Scientist: The target is a SURF1-like protein, possibly a single domain of it: MVLIIACIALGQWQWNRHENRDAVITSINNNYNSAPVPLAEVLPTTDTALKPEQVWTPVTVTGHYLQDGTALLRNRPIKSTPSVHVLVPFETTDGKVMLVNRGWVPYRNNANRPDLPAPPSGEVTLTVHLRQDEPKTERDAPVGQVQAINIDQSLAAGAEYGNLDPLWAQGRTYQAYGSLASEDPAPTAGISALPKPDIDPRSHLSYAFQWWVFAVGALGGFFVLYFRERTLKRAAREGLNVNPFLALNELAESGQGTDLAPEVTASARPTKQGRKARARLEEDYEDSLFE

The starting design is an 83-residue minibinder: SDPIVEEIFQTVEENKQLIQQLKDQGKEDVAALFQPVVDHQEEEAQILDEEEDNPPDFWQLEAQFLLQDTKEFAQLIKKMVAL

In silico complex, binder last:
Amino acid sequence: MVLIIACIALGQWQWNRHENRDAVITSINNNYNSAPVPLAEVLPTTDTALKPEQVWTPVTVTGHYLQDGTALLRNRPIKSTPSVHVLVPFETTDGKVMLVNRGWVPYRNNANRPDLPAPPSGEVTLTVHLRQDEPKTERDAPVGQVQAINIDQSLAAGAEYGNLDPLWAQGRTYQAYGSLASEDPAPTAGISALPKPDIDPRSHLSYAFQWWVFAVGALGGFFVLYFRERTLKRAAREGLNVNPFLALNELAESGQGTDLAPEVTASARPTKQGRKARARLEEDYEDSLFE
Amino acid sequence: SDPIVEEIFQTVEENKQLIQQLKDQGKEDVAALFQPVVDHQEEEAQILDEEEDNPPDFWQLEAQFLLQDTKEFAQLIKKMVAL
Repeated sequence: MVLIIACIALGQWQWNRHENRDAVITSINNNYNSAPVPLAEVLPTTDTALKPEQVWTPVTVTGHYLQDGTALLRNRPIKSTPSVHVLVPFETTDGKVMLVNRGWVPYRNNANRPDLPAPPSGEVTLTVHLRQDEPKTERDAPVGQVQAINIDQSLAAGAEYGNLDPLWAQGRTYQAYGSLASEDPAPTAGISALPKPDIDPRSHLSYAFQWWVFAVGALGGFFVLYFRERTLKRAAREGLNVNPFLALNELAESGQGTDLAPEVTASARPTKQGRKARARLEEDYEDSLFE
Repeated sequence: SDPIVEEIFQTVEENKQLIQQLKDQGKEDVAALFQPVVDHQEEEAQILDEEEDNPPDFWQLEAQFLLQDTKEFAQLIKKMVAL
């Protein structure tokens, strides 16, 4: 009794989990392609946390870059090209700060800091895709550089390199950063634009989900076989010929015939729909393995 | 370690204790059904912890999903303990 309830509950939990995750991923895909909205509609205050379904939301914000606070993100190649990402603080017209990833430049080996094109001076209107803060990293980096887009670490690294007050943005920094989509006025010097991200989070975790779906499917198959076995045992207790295959074996061994209804057993199997469902499940699994 | 990863590990430990409660109640078949889920959640937590130094895109989203998963599973185990 309790085991059957547990199997049903586990299967339902796995299904609801899959649907919830798919809904969030679909929301993120829709966000990336949506029309930009003002930043304040998504993040009314600097204390507002970016929700998972809001990631990649395009927003507009007006202010100016704080070039002196620029930090470089290392060890984040664009495909196979060694590169650094340019992280520049952006002060909004109402005095709040957002870290902006402006894009990337090729990193030629052994330079501590490549020459960077200056960001636009003066007032700029940005369109950025909102991103969640990355975890703090303990790895060392050269002055003015970071190993992850952690907002606090990036602001601190830029302030150290630019000789700014370490607390210059304290209390007024958004908890999300922006991946630059466009600038108005358009820049005269190029930093290479960030590529469209892979929006499907971690395919190996998707494989783990599929393994759980197989485990639940295997349990379901076990229960189907278990209930079929109980039905056959109940038929045996009621005096029906239960196993025509065993009767055929006895007949073959003894040389005497009782035609004990191999046809009844064979004809009583409602197996075509069950086989189709099983074949579809196996086909879906093979497709999900990217054959 | 990031506080979200620490919270995930704490919830995984709670789930292990809940699995032990199922065993103490003589519900070892249910515990055996649920144990692989907790083992997998712990493995995912270890991956997130290792990736913290060079996080892939969507690391924070995956951490939030795993935290939700571990907490929801805790509630599921508690329901089975109550039966």

Where does it sit?

Colleague: Binder helices 2 and 3 lie against the target's N-terminal helical stretch, including Ala6, Leu10, Trp13 and Arg21. The turn between them meets the target loop running from Gln132 to Arg139. Every structure and every effect on binding here is a computed prediction, not a measurement.

Scientist: Each mutant is compared with the best design so far, the template. What about Asp57Glu? That binder loop residue only grazes the target's Arg131 and Pro197.

Colleague: No real change is expected. The pose shifts, and the longer glutamate rests against both and forms a salt bridge with Arg131, without apparent benefit.

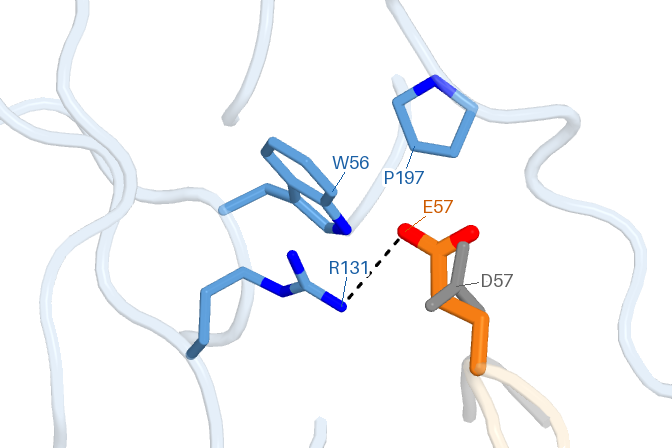
Asp57Glu near target Trp56, Arg131 and Pro197, with the old side chain gray, the new one orange and target residues blue. Throughout, dashed lines are the polar contacts of just the one model drawn; the text goes by what most predictions agree on, which may be fewer bonds.

Scientist: And Glu51Gln, in helix 2, where the glutamate has no lasting target contact?

Colleague: It is expected to be neutral. The pose moves, but glutamine finds no steady partner either.

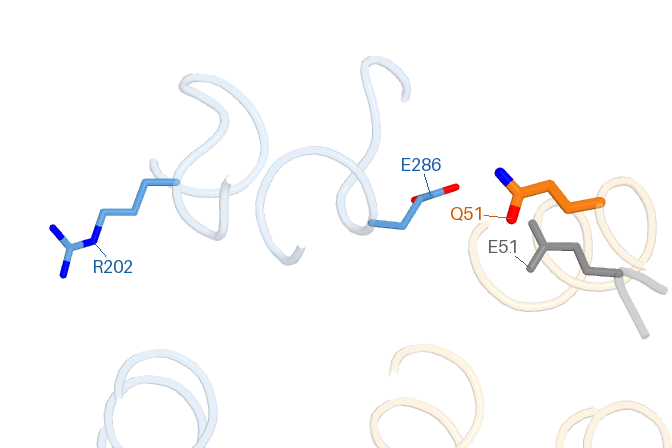
Glu51Gln with target Arg202 and Glu286.

Scientist: What if that glutamate is shortened instead, with Glu51Asp?

Colleague: Predicted binding stays about level. Aspartate also makes no steady contact, though in the shifted pose the binder's Asp57 backbone hydrogen-bonds to target Arg131. The template keeps Glu51.

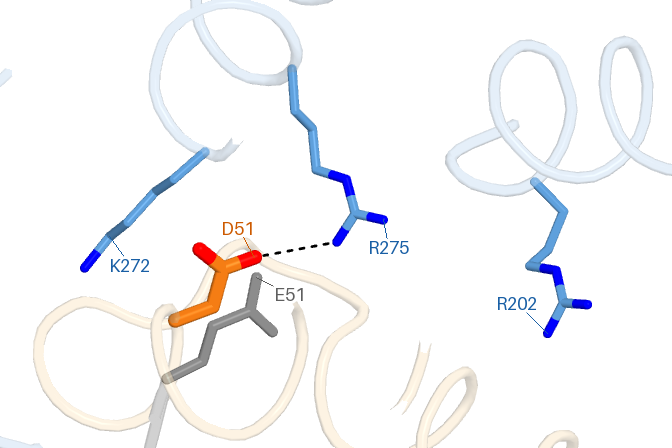
Glu51Asp with target Arg202, Lys272 and Arg275.

Scientist: Its neighbor Glu52 lies against the target's Pro135. What does Glu52Ala do?

Colleague: It is expected to help greatly, and the mutant becomes the template. Alanine only brushes Pro135 and Lys136, but the binder resettles: its Asp57 and Phe58 meet target Pro197, and its Leu61 backbone hydrogen-bonds to target Gln132. That target loop carries Asp133, Glu134 and Glu138, so removing a negative charge may let the binder seat better.

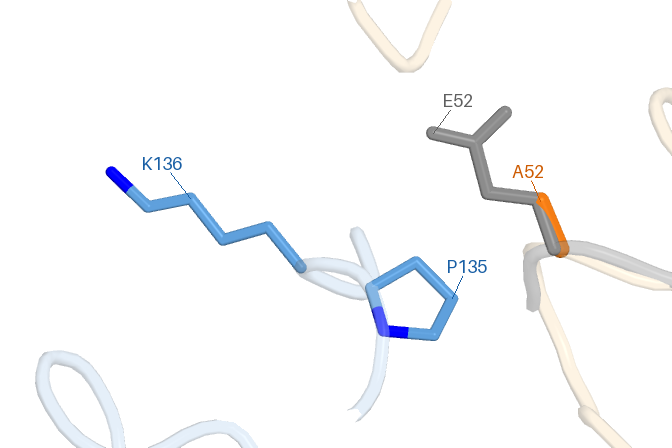
Glu52Ala beside target Pro135 and Lys136.

Scientist: In helix 3, Gln60 rests on the target's Gln132. How does Gln60Met fare?

Colleague: This is expected to help, so the template now carries Glu52Ala+Gln60Met. Methionine sits on the same residue. Elsewhere, binder Gln68 gains a hydrogen bond to target Asn20, while those to target Thr137 and Trp13 go. A nonpolar side chain plausibly costs less to shield from water here.

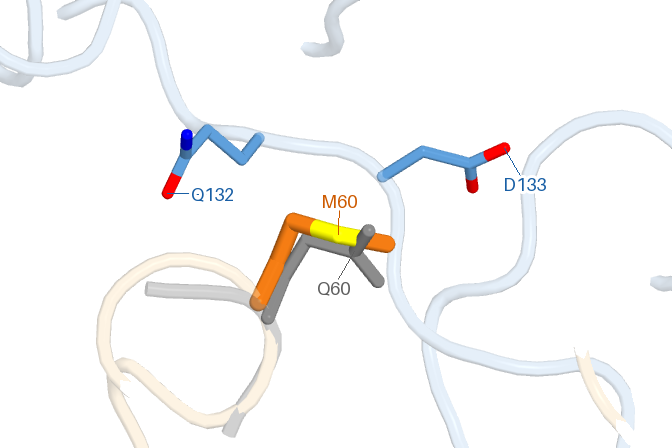
Gln60Met beside target Gln132 and Asp133.

Scientist: The binder's loop residue Pro55 nestles against target Glu134, Pro135 and Ala148, and its backbone hydrogen-bonds to Arg76. What happens with Pro55Arg?

Colleague: That is expected to hurt badly. Arginine gives up those interactions and lies against Arg76, positive charge beside positive charge. Binder Asp2 and Ala52 also leave Pro135. Repulsion may contribute, as may losing the ring that stiffens the turn.

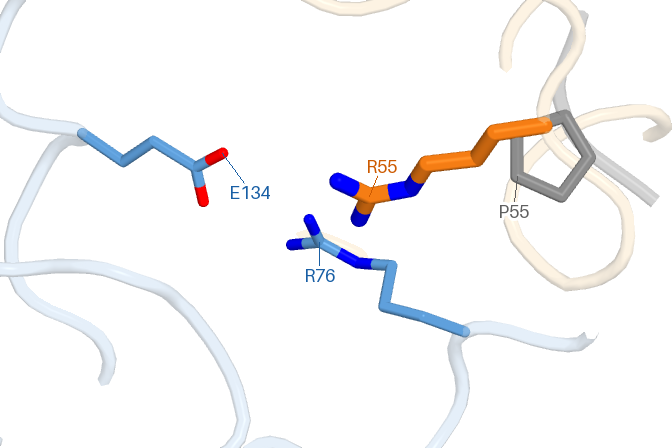
Pro55Arg with target Arg76 and Glu134, the old binder superposed on the new pose.

Scientist: And Met60Glu, replacing the methionine that lies on target Gln132?

Colleague: It is expected to hurt a great deal. Glutamate still touches Gln132, but binder Leu61 and Gln64 lose their hydrogen bonds to it. The order of methionine, then glutamine, then glutamate suggests that this spot prefers a nonpolar group and resists negative charge, perhaps because target Asp133 is close.

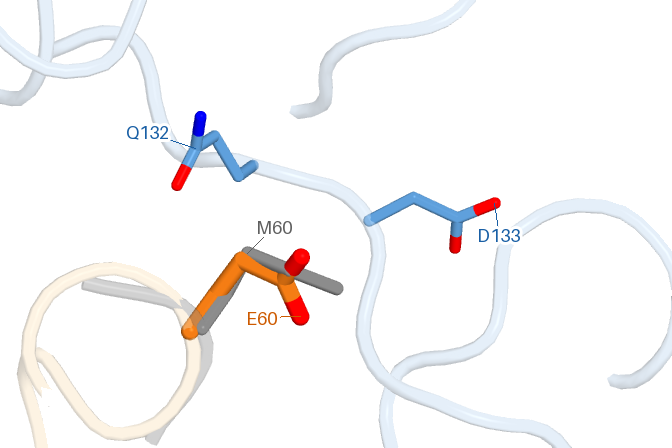
Met60Glu beside target Gln132 and Asp133.

Scientist: Asp29 in helix 2 touches the target's Leu3. Does Asp29Glu matter?

Colleague: Little difference is expected. Glutamate keeps that contact, and its extra length seems to add nothing.

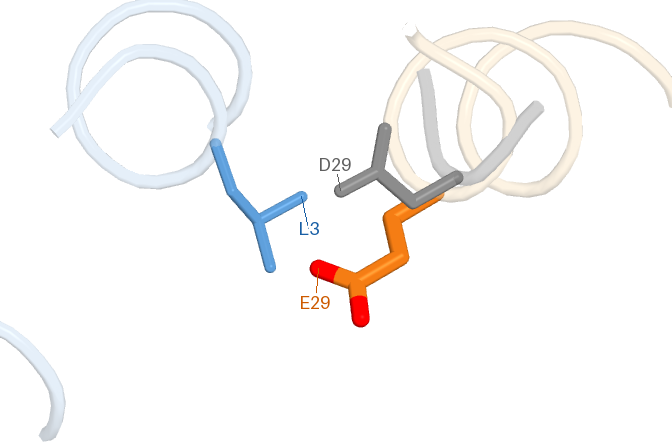
Asp29Glu next to target Leu3.

Scientist: The template's Ala52 sits on target Pro135. What about Ala52Lys?

Colleague: The predictions put it about level with alanine, which stays. Lysine lies on Pro135 too. Since a long, positive side chain is tolerated, glutamate's drawback was probably its charge rather than its size.

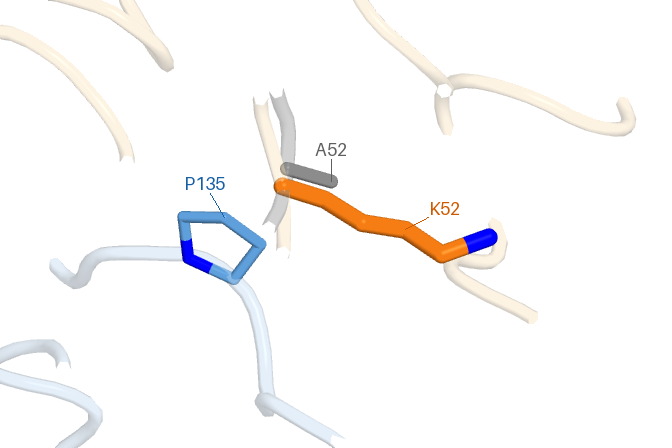
Ala52Lys next to target Pro135.

Scientist: Leu33 in helix 2 covers the target's Leu3, Ala6, Cys7 and Leu10. How about Leu33Ile?

Colleague: Binding is expected to hold steady. Isoleucine loses Leu10 but keeps the rest, so this hydrophobic patch seems to accept either shape.

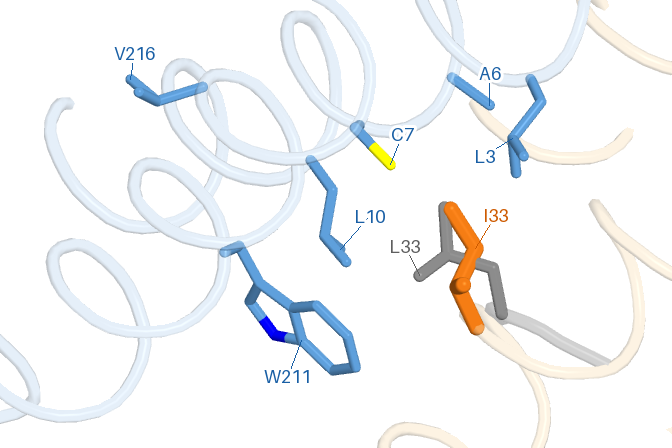
Leu33Ile among target Leu3, Ala6, Cys7 and Leu10.

Scientist: And Glu72Asp in helix 3, where the glutamate only skims target Trp13?

Colleague: It is expected neither to help nor to hurt. Aspartate's contact with Trp13 is just as faint.

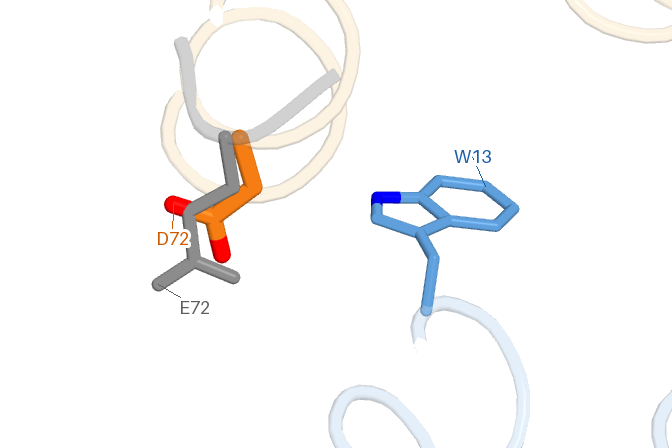
Glu72Asp near target Trp13.

Scientist: What does Pro55Tyr do, at the proline lodged against target Glu134, Pro135 and Ala148?

Colleague: It is expected to hurt severely. Yet tyrosine keeps those contacts and the backbone bond to Arg76, and adds a hydrogen bond to the Pro135 backbone. The local contacts don't explain the drop. Binder Leu61 does lose its bond to target Gln132, hinting that the turn seats differently without proline.

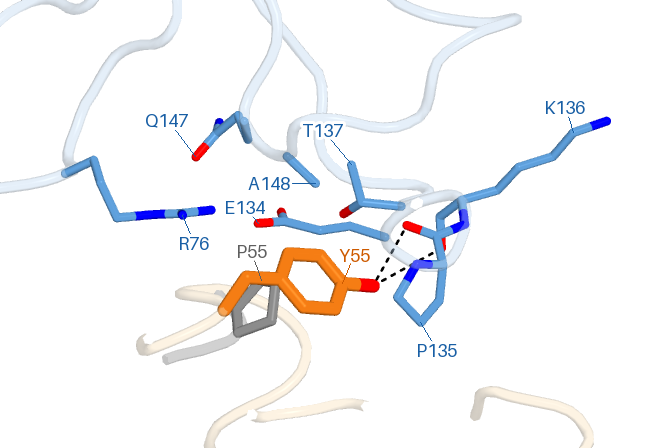
Pro55Tyr among target Arg76, Glu134, Pro135 and Ala148.

Scientist: Phe65 in helix 3 lies across the target's Arg21 and Val24. What is the outlook for Phe65Arg?

Colleague: The mutation is expected to hurt heavily. Arginine loses Val24 and brings its charge up to Arg21, while binder Leu61 leaves target Ile28. The phenyl ring probably suits both the valine and the hydrocarbon stem of Arg21 without that repulsion.

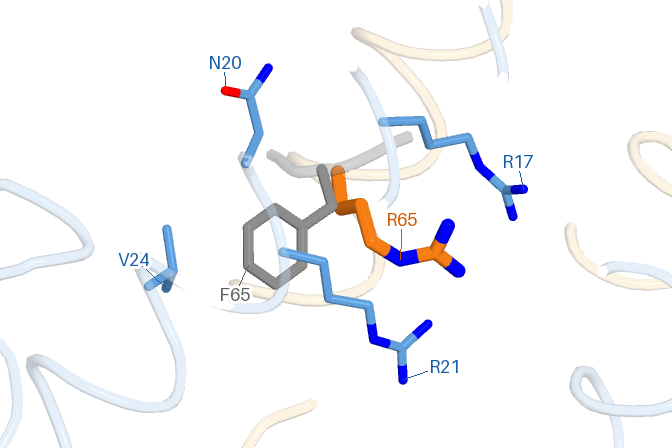
Phe65Arg with target Arg17, Asn20, Arg21 and Val24.

Scientist: Further along that helix, Met80 rests on target Ile5 and Ala6. And Met80Ser?

Colleague: No appreciable effect is expected. Serine only grazes Ala6, while binder Leu83 picks up target Val2. This edge of the interface appears forgiving.

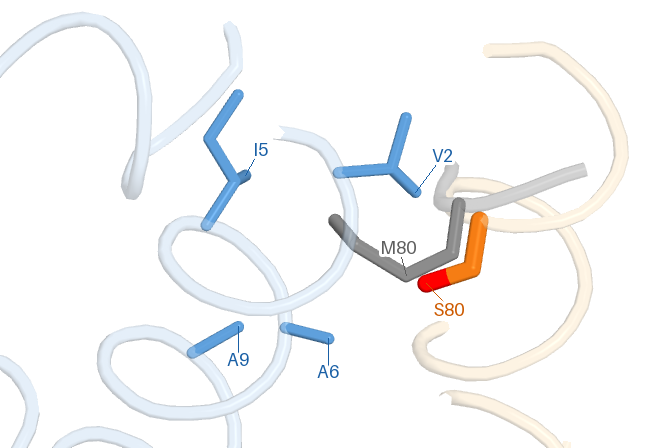
Met80Ser with target Val2, Ile5, Ala6 and Ala9.

Scientist: Leu83, the binder's C-terminal residue, touches target Ile5. What about Leu83Tyr?

Colleague: Predicted binding is much the same. Tyrosine reaches Val2 as well as Ile5, but extra contact at a possibly mobile chain end seems to count for little.

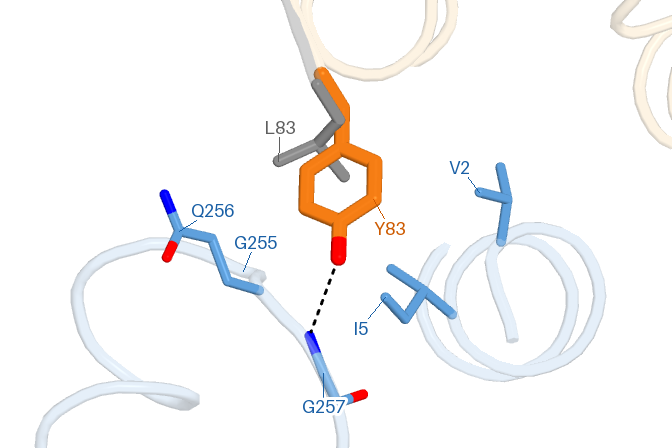
Leu83Tyr near target Val2 and Ile5.

Scientist: How does Pro55Phe fare, replacing the proline that meets target Arg76, Glu134, Pro135 and Ala148?

Colleague: It is expected to hurt sharply. The pose shifts and phenylalanine has no steady target contact. Binder Asp53 leaves target Arg139, and new contacts arise elsewhere, with target His204, Trp211 and Phe214. Charged, polar and nonpolar replacements all do poorly, which points to proline's compact shape or backbone restraint, though all of them are also bulky.

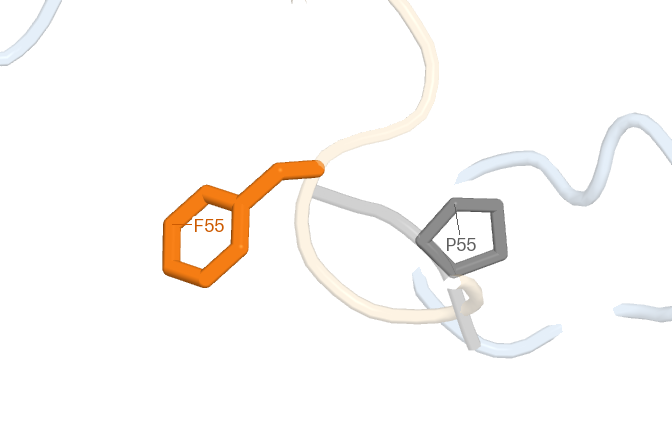
Pro55Phe with the old binder superposed on the new pose and no target residue near enough to draw.

Scientist: And Glu44Asp in helix 2, where the glutamate has no stable partner on the target?

Colleague: It is expected to make little difference. Aspartate touches target Leu205, with no evident gain, so the template is unchanged.

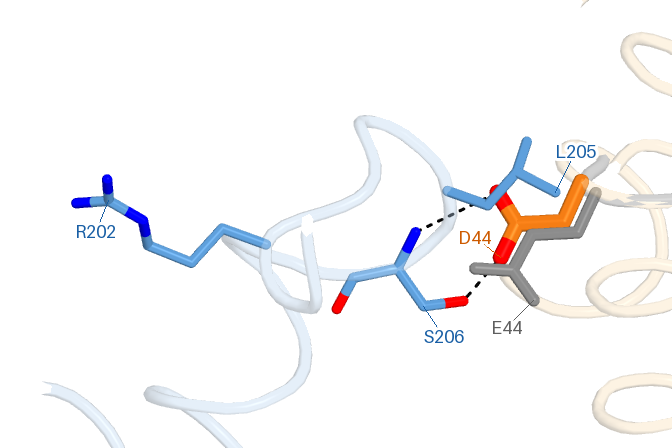
Glu44Asp near target Arg202, Leu205 and Ser206.

Scientist: Which design is best overall?

Colleague: Glu52Ala+Gln60Met, which is predicted to bind far better than the starting design, with a confidently modelled interface. Its sequence is: SDPIVEEIFQTVEENKQLIQQLKDQGKEDVAALFQPVVDHQEEEAQILDEEADNPPDFWMLEAQFLLQDTKEFAQLIKKMVAL

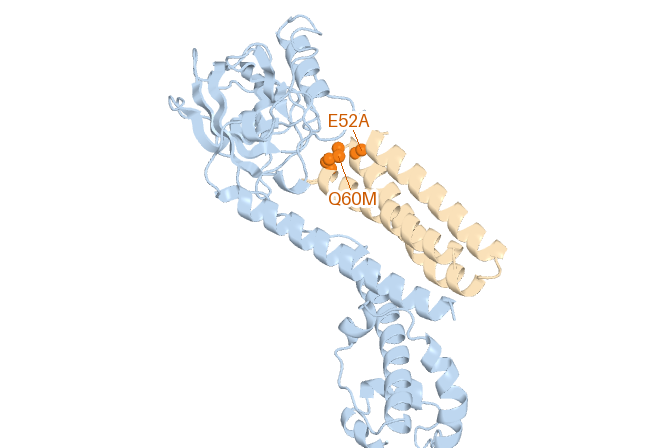
The final complex, target pale blue and binder pale orange, with the side chains of Glu52Ala+Gln60Met as orange spheres.

Scientist: So what does this target want from a binder?

Colleague: The predictions are most sensitive around the binder's turn and the first part of helix 3. They favor proline at 55 against target Pro135, methionine at 60 on target Gln132, and phenylalanine at 65 across target Arg21 and Val24. At 52, alanine and lysine serve about equally.

Binder Phe58, Leu61, Phe73 and Leu76 supply further hydrophobic contact, and Asp69 pairs with target Arg17 and Arg21, though none of these is tested by mutation. Positions 29, 33, 44, 51, 57, 72, 80 and 83 tolerate the changes tried.

The predictions argue against glutamate at 52 or 60 near the target's acidic loop, bulky replacements for Pro55, and arginine facing target Arg21. An added contact, even a salt bridge, does not by itself mean better predicted binding.